# Side-chain substitutions in a minibinder against a DUF4031 protein

The starting design was a helical minibinder of 64 residues, modelled against a DUF4031 domain-containing protein from Alphaproteobacteria.

Target sequence: MAVYVDQPLFPFGRMVMCHMWADSLDELHAMADRLGLKRAWFQCPPKASWEHYDVSKGVRAKALAFGAIETDRYGAVYFVAQREGRTEVVERIDRVRQQAAEDALAEQLSQVEASP

Starting binder: MTEEEEIEELERLIEMHEELMSEEDKKALAAFRKKNSKKGKLEALRVSFDFVQAIFGFHASLFQ

Folding the sequences together gives this model.
């Protein structure tokens, strides 16, 4: 069971934010407590589409130091798709991730071939 | 990554997020994309995905 953060890619006012979520609410809130986040900042349905905190770049760095796991750009939508039972979306993301891993390996091998 | 690869990735990301959005958020995204339709394709996709990230899972309560 784990706590996750995505990439700090989205602007929010003058800050760059990312999402932080977890496999369980107990883990999420325990991490939030360690980071000094206020419970009032917790986002959950029905006001939000999922259970998460929005965290700044600095808080993200602390979360990683405390053992949070980085995800790719599909992390948030993958979690929500699983929550909503959208198995076709989950499967599409699995295939995209697998293809990206295969493409990255092929690219690395091509660079080795070009470099020696 | 090539420009073509980034375009494909951004198109996939936007589509997958949009599929899971409320009707209100879908309308907001469509309006944003129309507003930015005169940009080059890659630039339009980049700003559109930034917008997607800002509205996906966000609520106006974050502006309190």
């Amino acid at each position: 069971m784990a706590v996750y953060v995505d990439q700090p890619l989205f602007p929010f006012g003058r800050m760059v934010m990312c999402h932080m979520w977890a496999d369980s609410l107990d883990e999420l809130h325990a991490m939030a407590d360690r980071l000094g986040l206020k419970r009032a900042w917790f986002q959950c349905p029905p006001k939000a589409s999922w259970e998460h905190y929005d965290v700044s770049k600095g808080v993200r760095a602390k979360a990683l130091a405390f053992g949070a796991i980085e995800t790719d750009r599909y992390g948030a939508v993958y979690f929500v798709a699983q929550r909503e039972g959208r198995t076709e979306v989950v499967e599409r993301i699995d295939r995209v991730r697998q293809q990206a891993a295969e493409d990255a390996l092929a690219e690395q091998l091509s660079q080795v071939e070009a470099s020696p | 990554m090539t420009e073509e690869e980034e375009i494909e990735e951004l198109e996939r990301l936007i589509e997958m997020h949009e599929e899971l959005m409320s009707e209100e958020d879908k309308k907001a995204l469509a309006a944003f994309r129309k507003k930015n339709s005169k940009k080059g394709k890659l630039e339009a996709l980049r700003v559109s995905f930034d917008f997607v990230q800002a509205i996906f899972g966000f609520h106006a309560s974050l502006f309190q």

Every structure and binding outcome here came from computation, not experiment.

Binder helix 1 laid L13, M16, H17 and L20 across a largely helical target surface comprising R73, Y74, V77, V80, A81, R86, R92 and I93. Alongside them, binder E9, E15 and E19 formed salt bridges with the target's arginines. Helix 3 added F49 and F56 to this patch, while the following loop and helix 4 reached toward target Q43, K47, A48 and D54. Each variant was compared with the reference, the best design up to that point, initially the starting one.

## 1. L13→T/Q53→W

The pair L13→T/Q53→W was predicted to be damaging. Binder L13 had rested against target R73 and Y74, whereas Q53, in helix 3, only grazed target D6, L9, F10 and H19. The variant could not be placed reliably on the target. Threonine offers less nonpolar surface and tryptophan needs more room, so either could have been responsible.

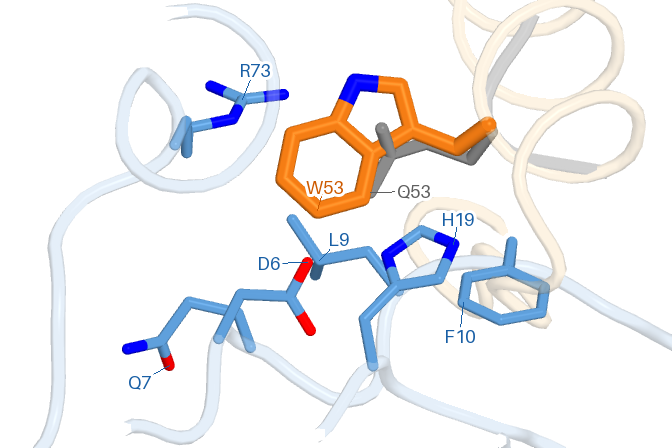
Q53→W overlaid on the earlier design's pose, with the old side chain in gray, the new one in orange, and target residues including D6, L9, F10 and H19 in blue. The close-ups each come from a single predicted structure, whose polar contacts are dashed; the text goes by what most predictions agree on, which may be fewer bonds.

## 2. H59→E

H59→E, in helix 4, gave a predicted loss. The histidine had lain against target K47 and A48 and hydrogen-bonded to their backbone. No dependable arrangement emerged for glutamate, whose carboxylate may be a poor replacement for a ring that can both pack and donate a hydrogen bond.

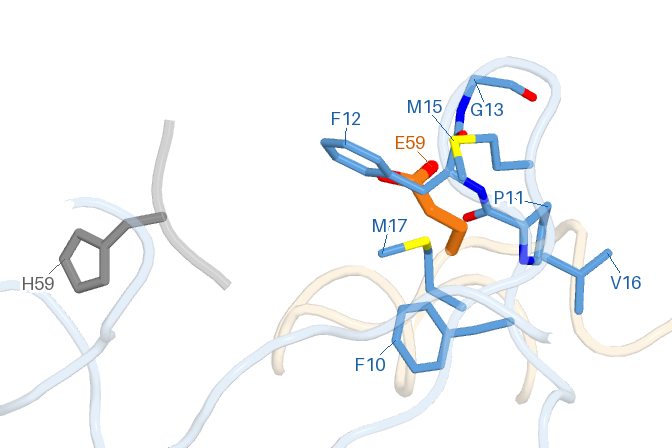
H59→E overlaid on the earlier design's pose, with target F10, P11, F12 and M17 among the residues shown.

## 3. L13→S

A predicted loss also followed L13→S. The variant's position on the target was uncertain, but a small, polar serine probably could not cover target R73 and Y74 as leucine had. Here a change at binder position 13 was enough to do harm on its own.

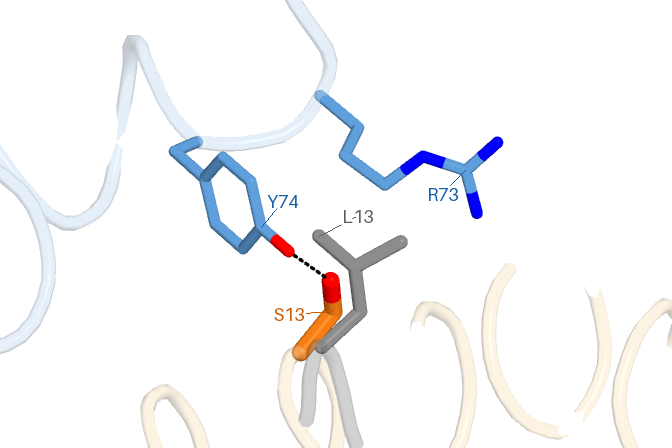
L13→S beside target R73 and Y74.

## 4. L13→K

L13→K was predicted to be damaging, and its complex was poorly defined. Lysine has a long aliphatic stem, but it would bring a positive charge toward target R73, where leucine had offered only hydrocarbon. Side-chain length alone seemed insufficient at this site.

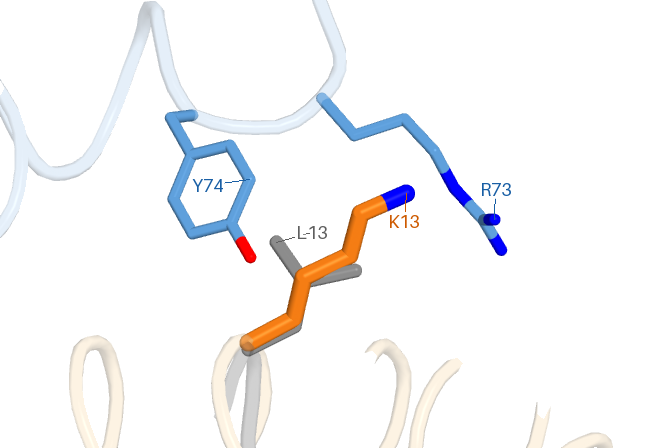
L13→K superimposed on the earlier design's pose, near target R73 and Y74.

## 5. H17→Q/E19→A

Combining H17→Q/E19→A in helix 1 produced a predicted loss. Binder H17 had contacted target V77, and E19 had formed salt bridges with target R86 and R92 while sitting close to the like-charged E88. Alanine would remove that repulsion along with the attractions. With no trustworthy model of the complex and no single substitutions to compare, the cost could not be apportioned.

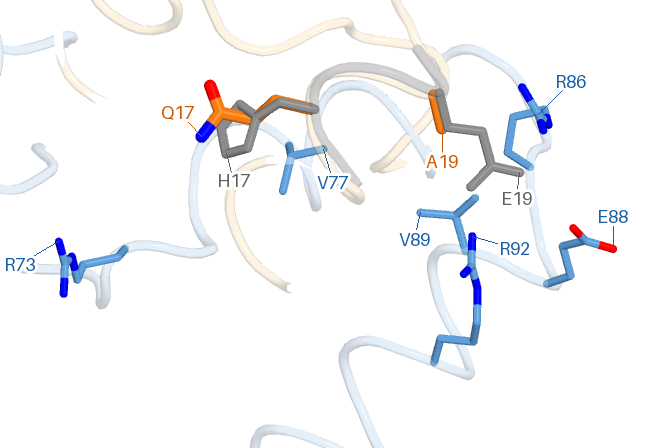
H17→Q/E19→A overlaid on the earlier design's pose, with target residues including V77, R86, E88 and R92.

## 6. F49→M/F63→G

F49→M/F63→G was predicted to be damaging, leaving the starting design as the reference. Binder F49 had leaned on target R73, while F63, in helix 4, had no consistent partner. The variant's binding mode was unresolved. Losing an aromatic face beside arginine may have mattered, but glycine could also have loosened the end of the helix.

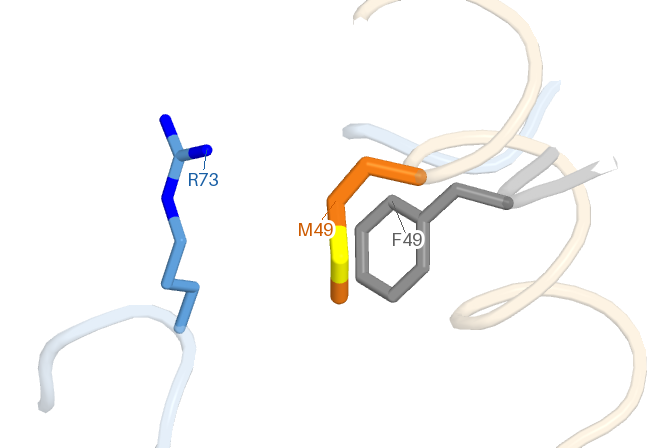
F49→M next to target R73.

## 7. M16→I

M16→I brought a large predicted gain and became the reference. In helix 1, isoleucine kept methionine's contacts with target Y74, R92 and I93 and added V77. Its branched, less flexible side chain plausibly filled this hydrophobic site more snugly, with less freedom to give up on binding. Elsewhere, binder F58 picked up target Q43, and binder E19 no longer sat close to the negative charge of target E88.

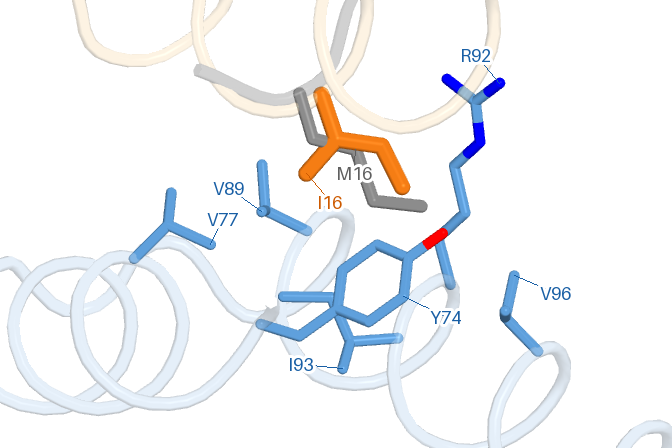
M16→I among target Y74, V77, V89, R92, I93 and V96.

## 8. I16→H/F58→W

With I16→H/F58→W came a large predicted loss, and no reliable placement. Histidine put a polar ring at the position that had met target Y74, V77, R92 and I93. In the binder's loop, tryptophan enlarged a side chain already touching target Q43 and D54. A mismatch at the first site, crowding at the second, or both could account for the result.

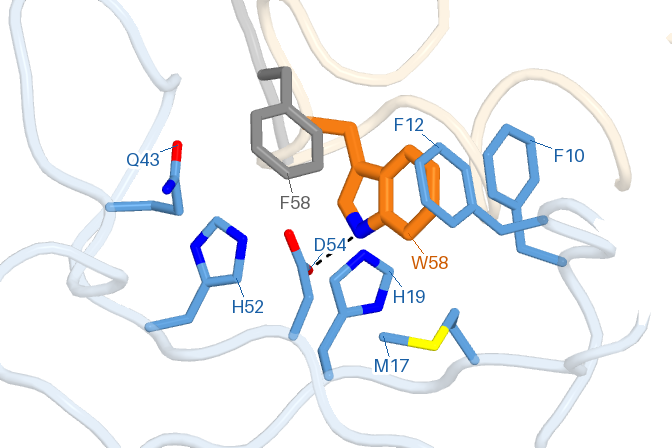
F58→W with surrounding target residues, including H19, Q43, H52 and D54.

## 9. R12→E

The charge reversal R12→E, in helix 1, was predicted to be severely damaging. Glutamate retained arginine's contact with target V96 and even added a salt bridge to target R92, while binder F58 lost touch with target Q43. These changes did not explain so large a drop. A new salt bridge was evidently no guarantee of a better design.

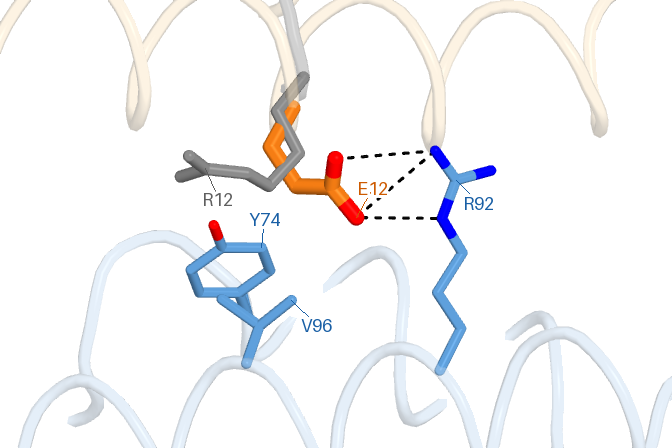
R12→E near target Y74, R92 and V96.

## 10. F56→E

F56→E, in helix 3, caused a large predicted loss. In the reference, the phenyl ring nestled among target W50, A76, V77 and V80. The variant had no well-defined bound position, probably because these nonpolar neighbours could do little to compensate a carboxylate for leaving water.

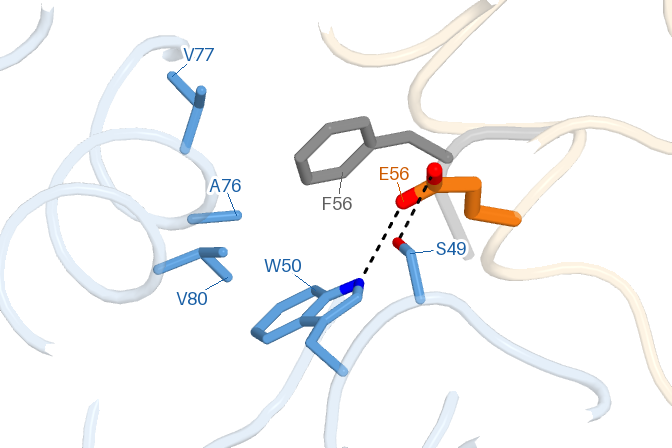
F56→E amid target S49, W50, A76, V77 and V80.

## 11. I16→Q/H59→Q

The double substitution I16→Q/H59→Q was predicted to be strongly damaging. Binder I16 had occupied the hydrophobic site around target V77 and I93, and H59 in this reference touched target A48 and hydrogen-bonded to the backbone of S49. Neither glutamine could be located with confidence. An amide would seem ill suited to position 16, although the change at 59 may have contributed too.

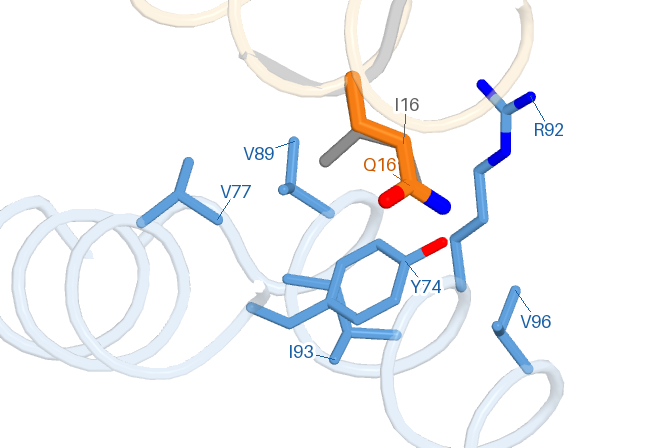
I16→Q superimposed on the earlier design's pose, with target residues including Y74, V77, R92 and I93.

## 12. D50→R/F63→L

D50→R/F63→L was predicted to be advantageous, and both substitutions joined I16 in the reference. In helix 3, aspartate had merely brushed target F10, whereas arginine lay against target L9. Binder Q53 gained a hydrogen bond to the backbone of target Q7, although binder E9 lost its salt bridge to target R73. Position 63 made no lasting contact as either residue. The longer reach at 50 was a plausible explanation, but neither substitution was tested alone.

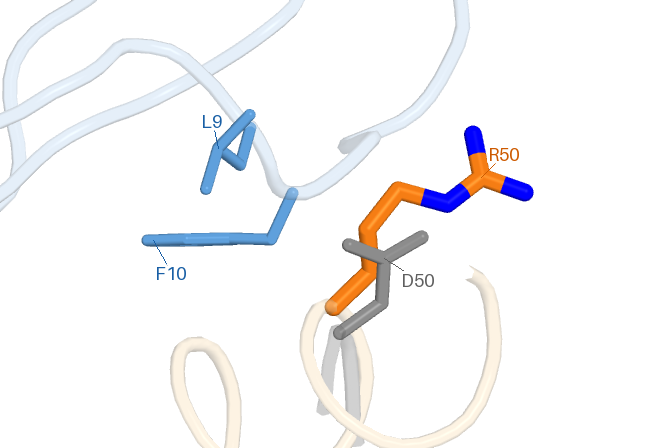
D50→R alongside target L9 and F10.

## 13. F58→G

F58→G yielded a predicted gain and was carried forward into the reference. The loop gave up its contact with target Q43, and glycine only skimmed target K47 and A48. Nearby, however, binder F56 now met target S49 and formed a backbone-to-backbone hydrogen bond with it, and binder L62 reached target F12. In exchange, binder F49 and Q53 left target L9, and Q53 lost its bond to target Q7. Removing the ring, or freeing the backbone, may have let the neighbouring residues settle more favorably.

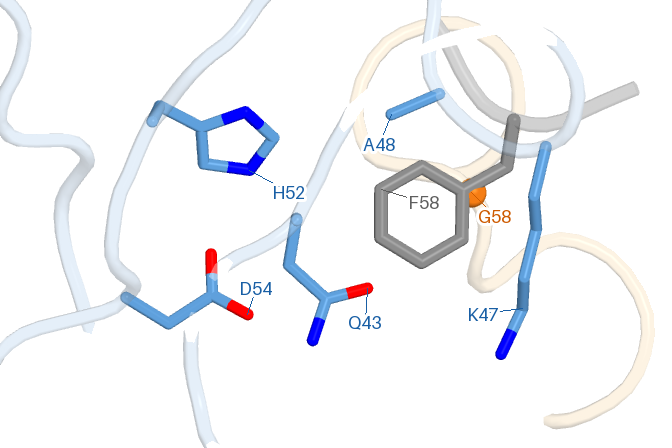
F58→G with target Q43, K47, A48, H52 and D54.

## 14. L13→Y

L13→Y resulted in a predicted loss. Tyrosine still contacted target R73 and Y74, but helix 3 sat differently: binder F56 traded its packing and backbone bond with target S49 for contacts with A76 and V80, and binder Q53 returned to target L9. The larger ring may have nudged the binder out of its previous seating. Together with the earlier replacements, this suggested a preference for a medium-sized, nonpolar side chain.

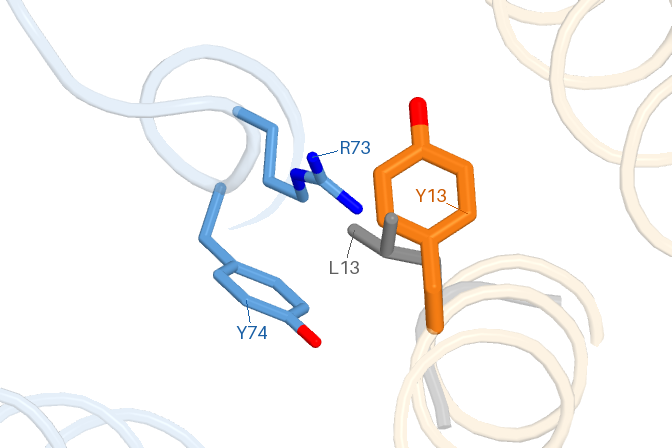
L13→Y beside target R73 and Y74.

## 15. E15→N/F49→P

For E15→N/F49→P, the predicted loss was large. Binder E15 had lain against target R92 and formed a salt bridge with it, and F49 had contacted target R73. No convincing complex was obtained. Neutral asparagine cannot keep the salt bridge, while proline removes the aromatic ring and could distort helix 3, so both were credible causes.

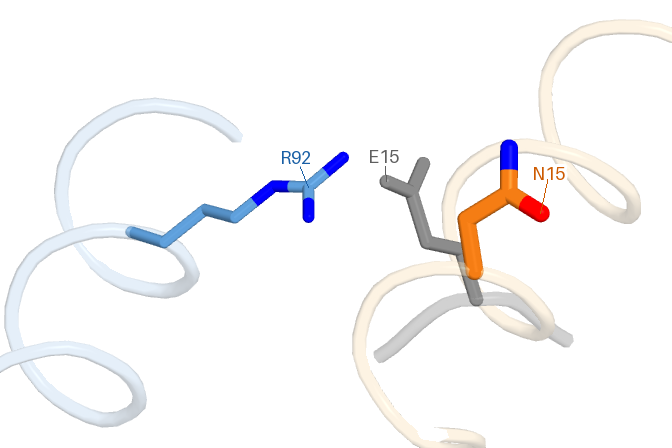
E15→N overlaid on the earlier design's pose, next to target R92.

## 16. L62→M

L62→M was predicted to be tolerated, without displacing the reference. Methionine rested on target F12 just as leucine had, suggesting that this helix 4 contact was not sensitive to exact shape.

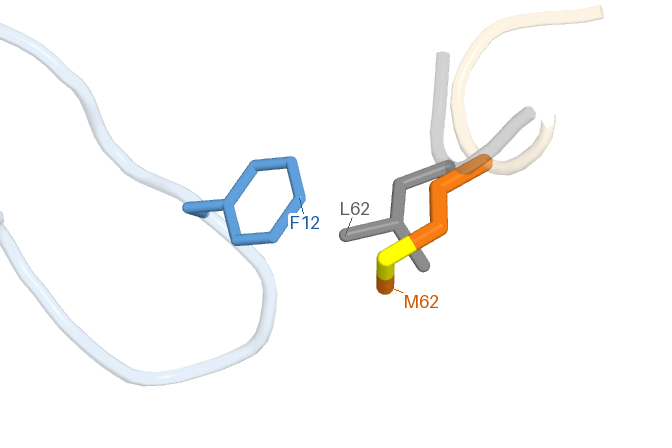
L62→M near target F12.

## 17. L10→F/L62→E

The predicted effect of L10→F/L62→E was neutral, and neither substitution was kept. Position 10, in helix 1, remained at the fringe of target R73. Glutamate at 62 made only glancing contact with target F12, while binder E19 gained a contact with target V89. Both substituted positions appeared permissive, although opposing effects could have cancelled.

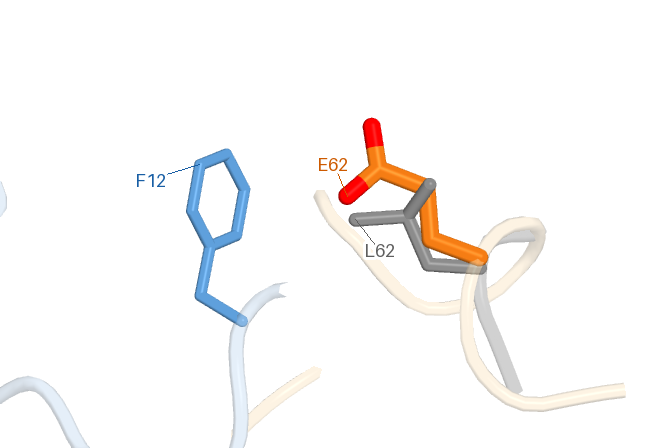
L62→E near target F12.

## 18. R50→L

R50→L was predicted to be tolerated, and the reference kept its arginine. That residue now lay against target P11, and leucine contacted both F10 and P11. A positive charge therefore seemed unnecessary. What arginine and leucine share, and the original aspartate largely lacks, is aliphatic surface to offer this nonpolar strand.

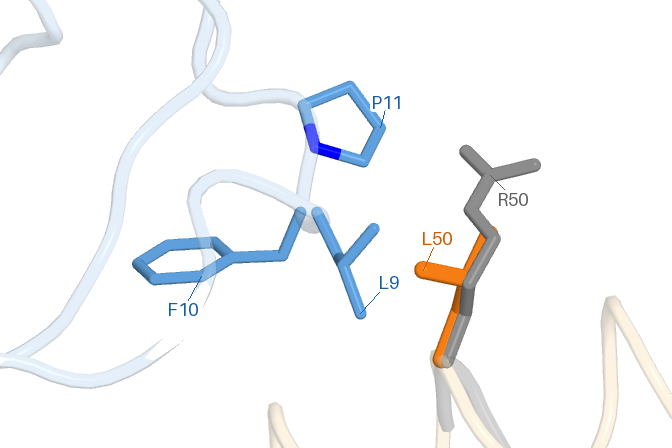
R50→L alongside target L9, F10 and P11.

## The best design and what the target wants

The best design overall was variant 13, carrying M16→I/D50→R/F58→G/F63→L. It represented a large predicted gain over the start, with a confidently modelled interface.

Final binder: MTEEEEIEELERLIEIHEELMSEEDKKALAAFRKKNSKKGKLEALRVSFRFVQAIFGGHASLLQ

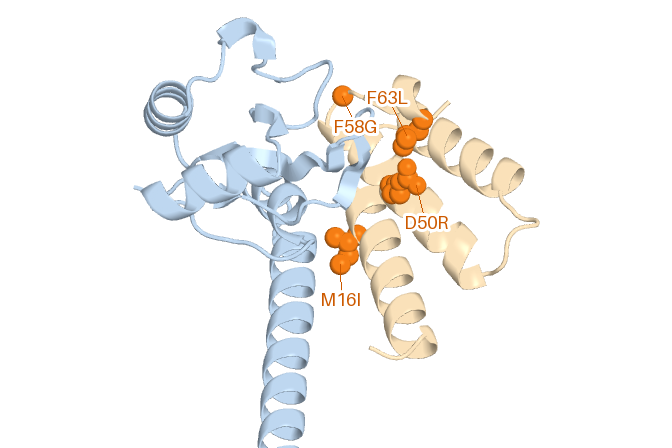
The whole final complex, with the target in pale blue, the binder in pale orange, and the side chains that differ from the start as orange spheres.

The predictions favor a binder that covers the target surface around Y74, V77 and I93 with well-fitted nonpolar side chains. The clearest preferences are isoleucine over methionine at binder position 16, leucine over smaller polar, basic or aromatic residues at 13, and phenylalanine over glutamate at 56. Binder H17, L20 and F49 extend this patch, and E15 and E19 pair with target R92 and R86, although none of these was varied alone.

Toward the target's loop around S49, the predictions favor glycine at binder position 58. They also favor keeping H59, which hydrogen-bonded to target D54 in the final model. Position 50 accepts arginine or leucine, and positions 10 and 62 appear to leave some latitude. The substitutions to avoid are glutamate at 12, 56 or 59 and, on the weaker evidence of paired changes, polar residues at 16 and proline within helix 3.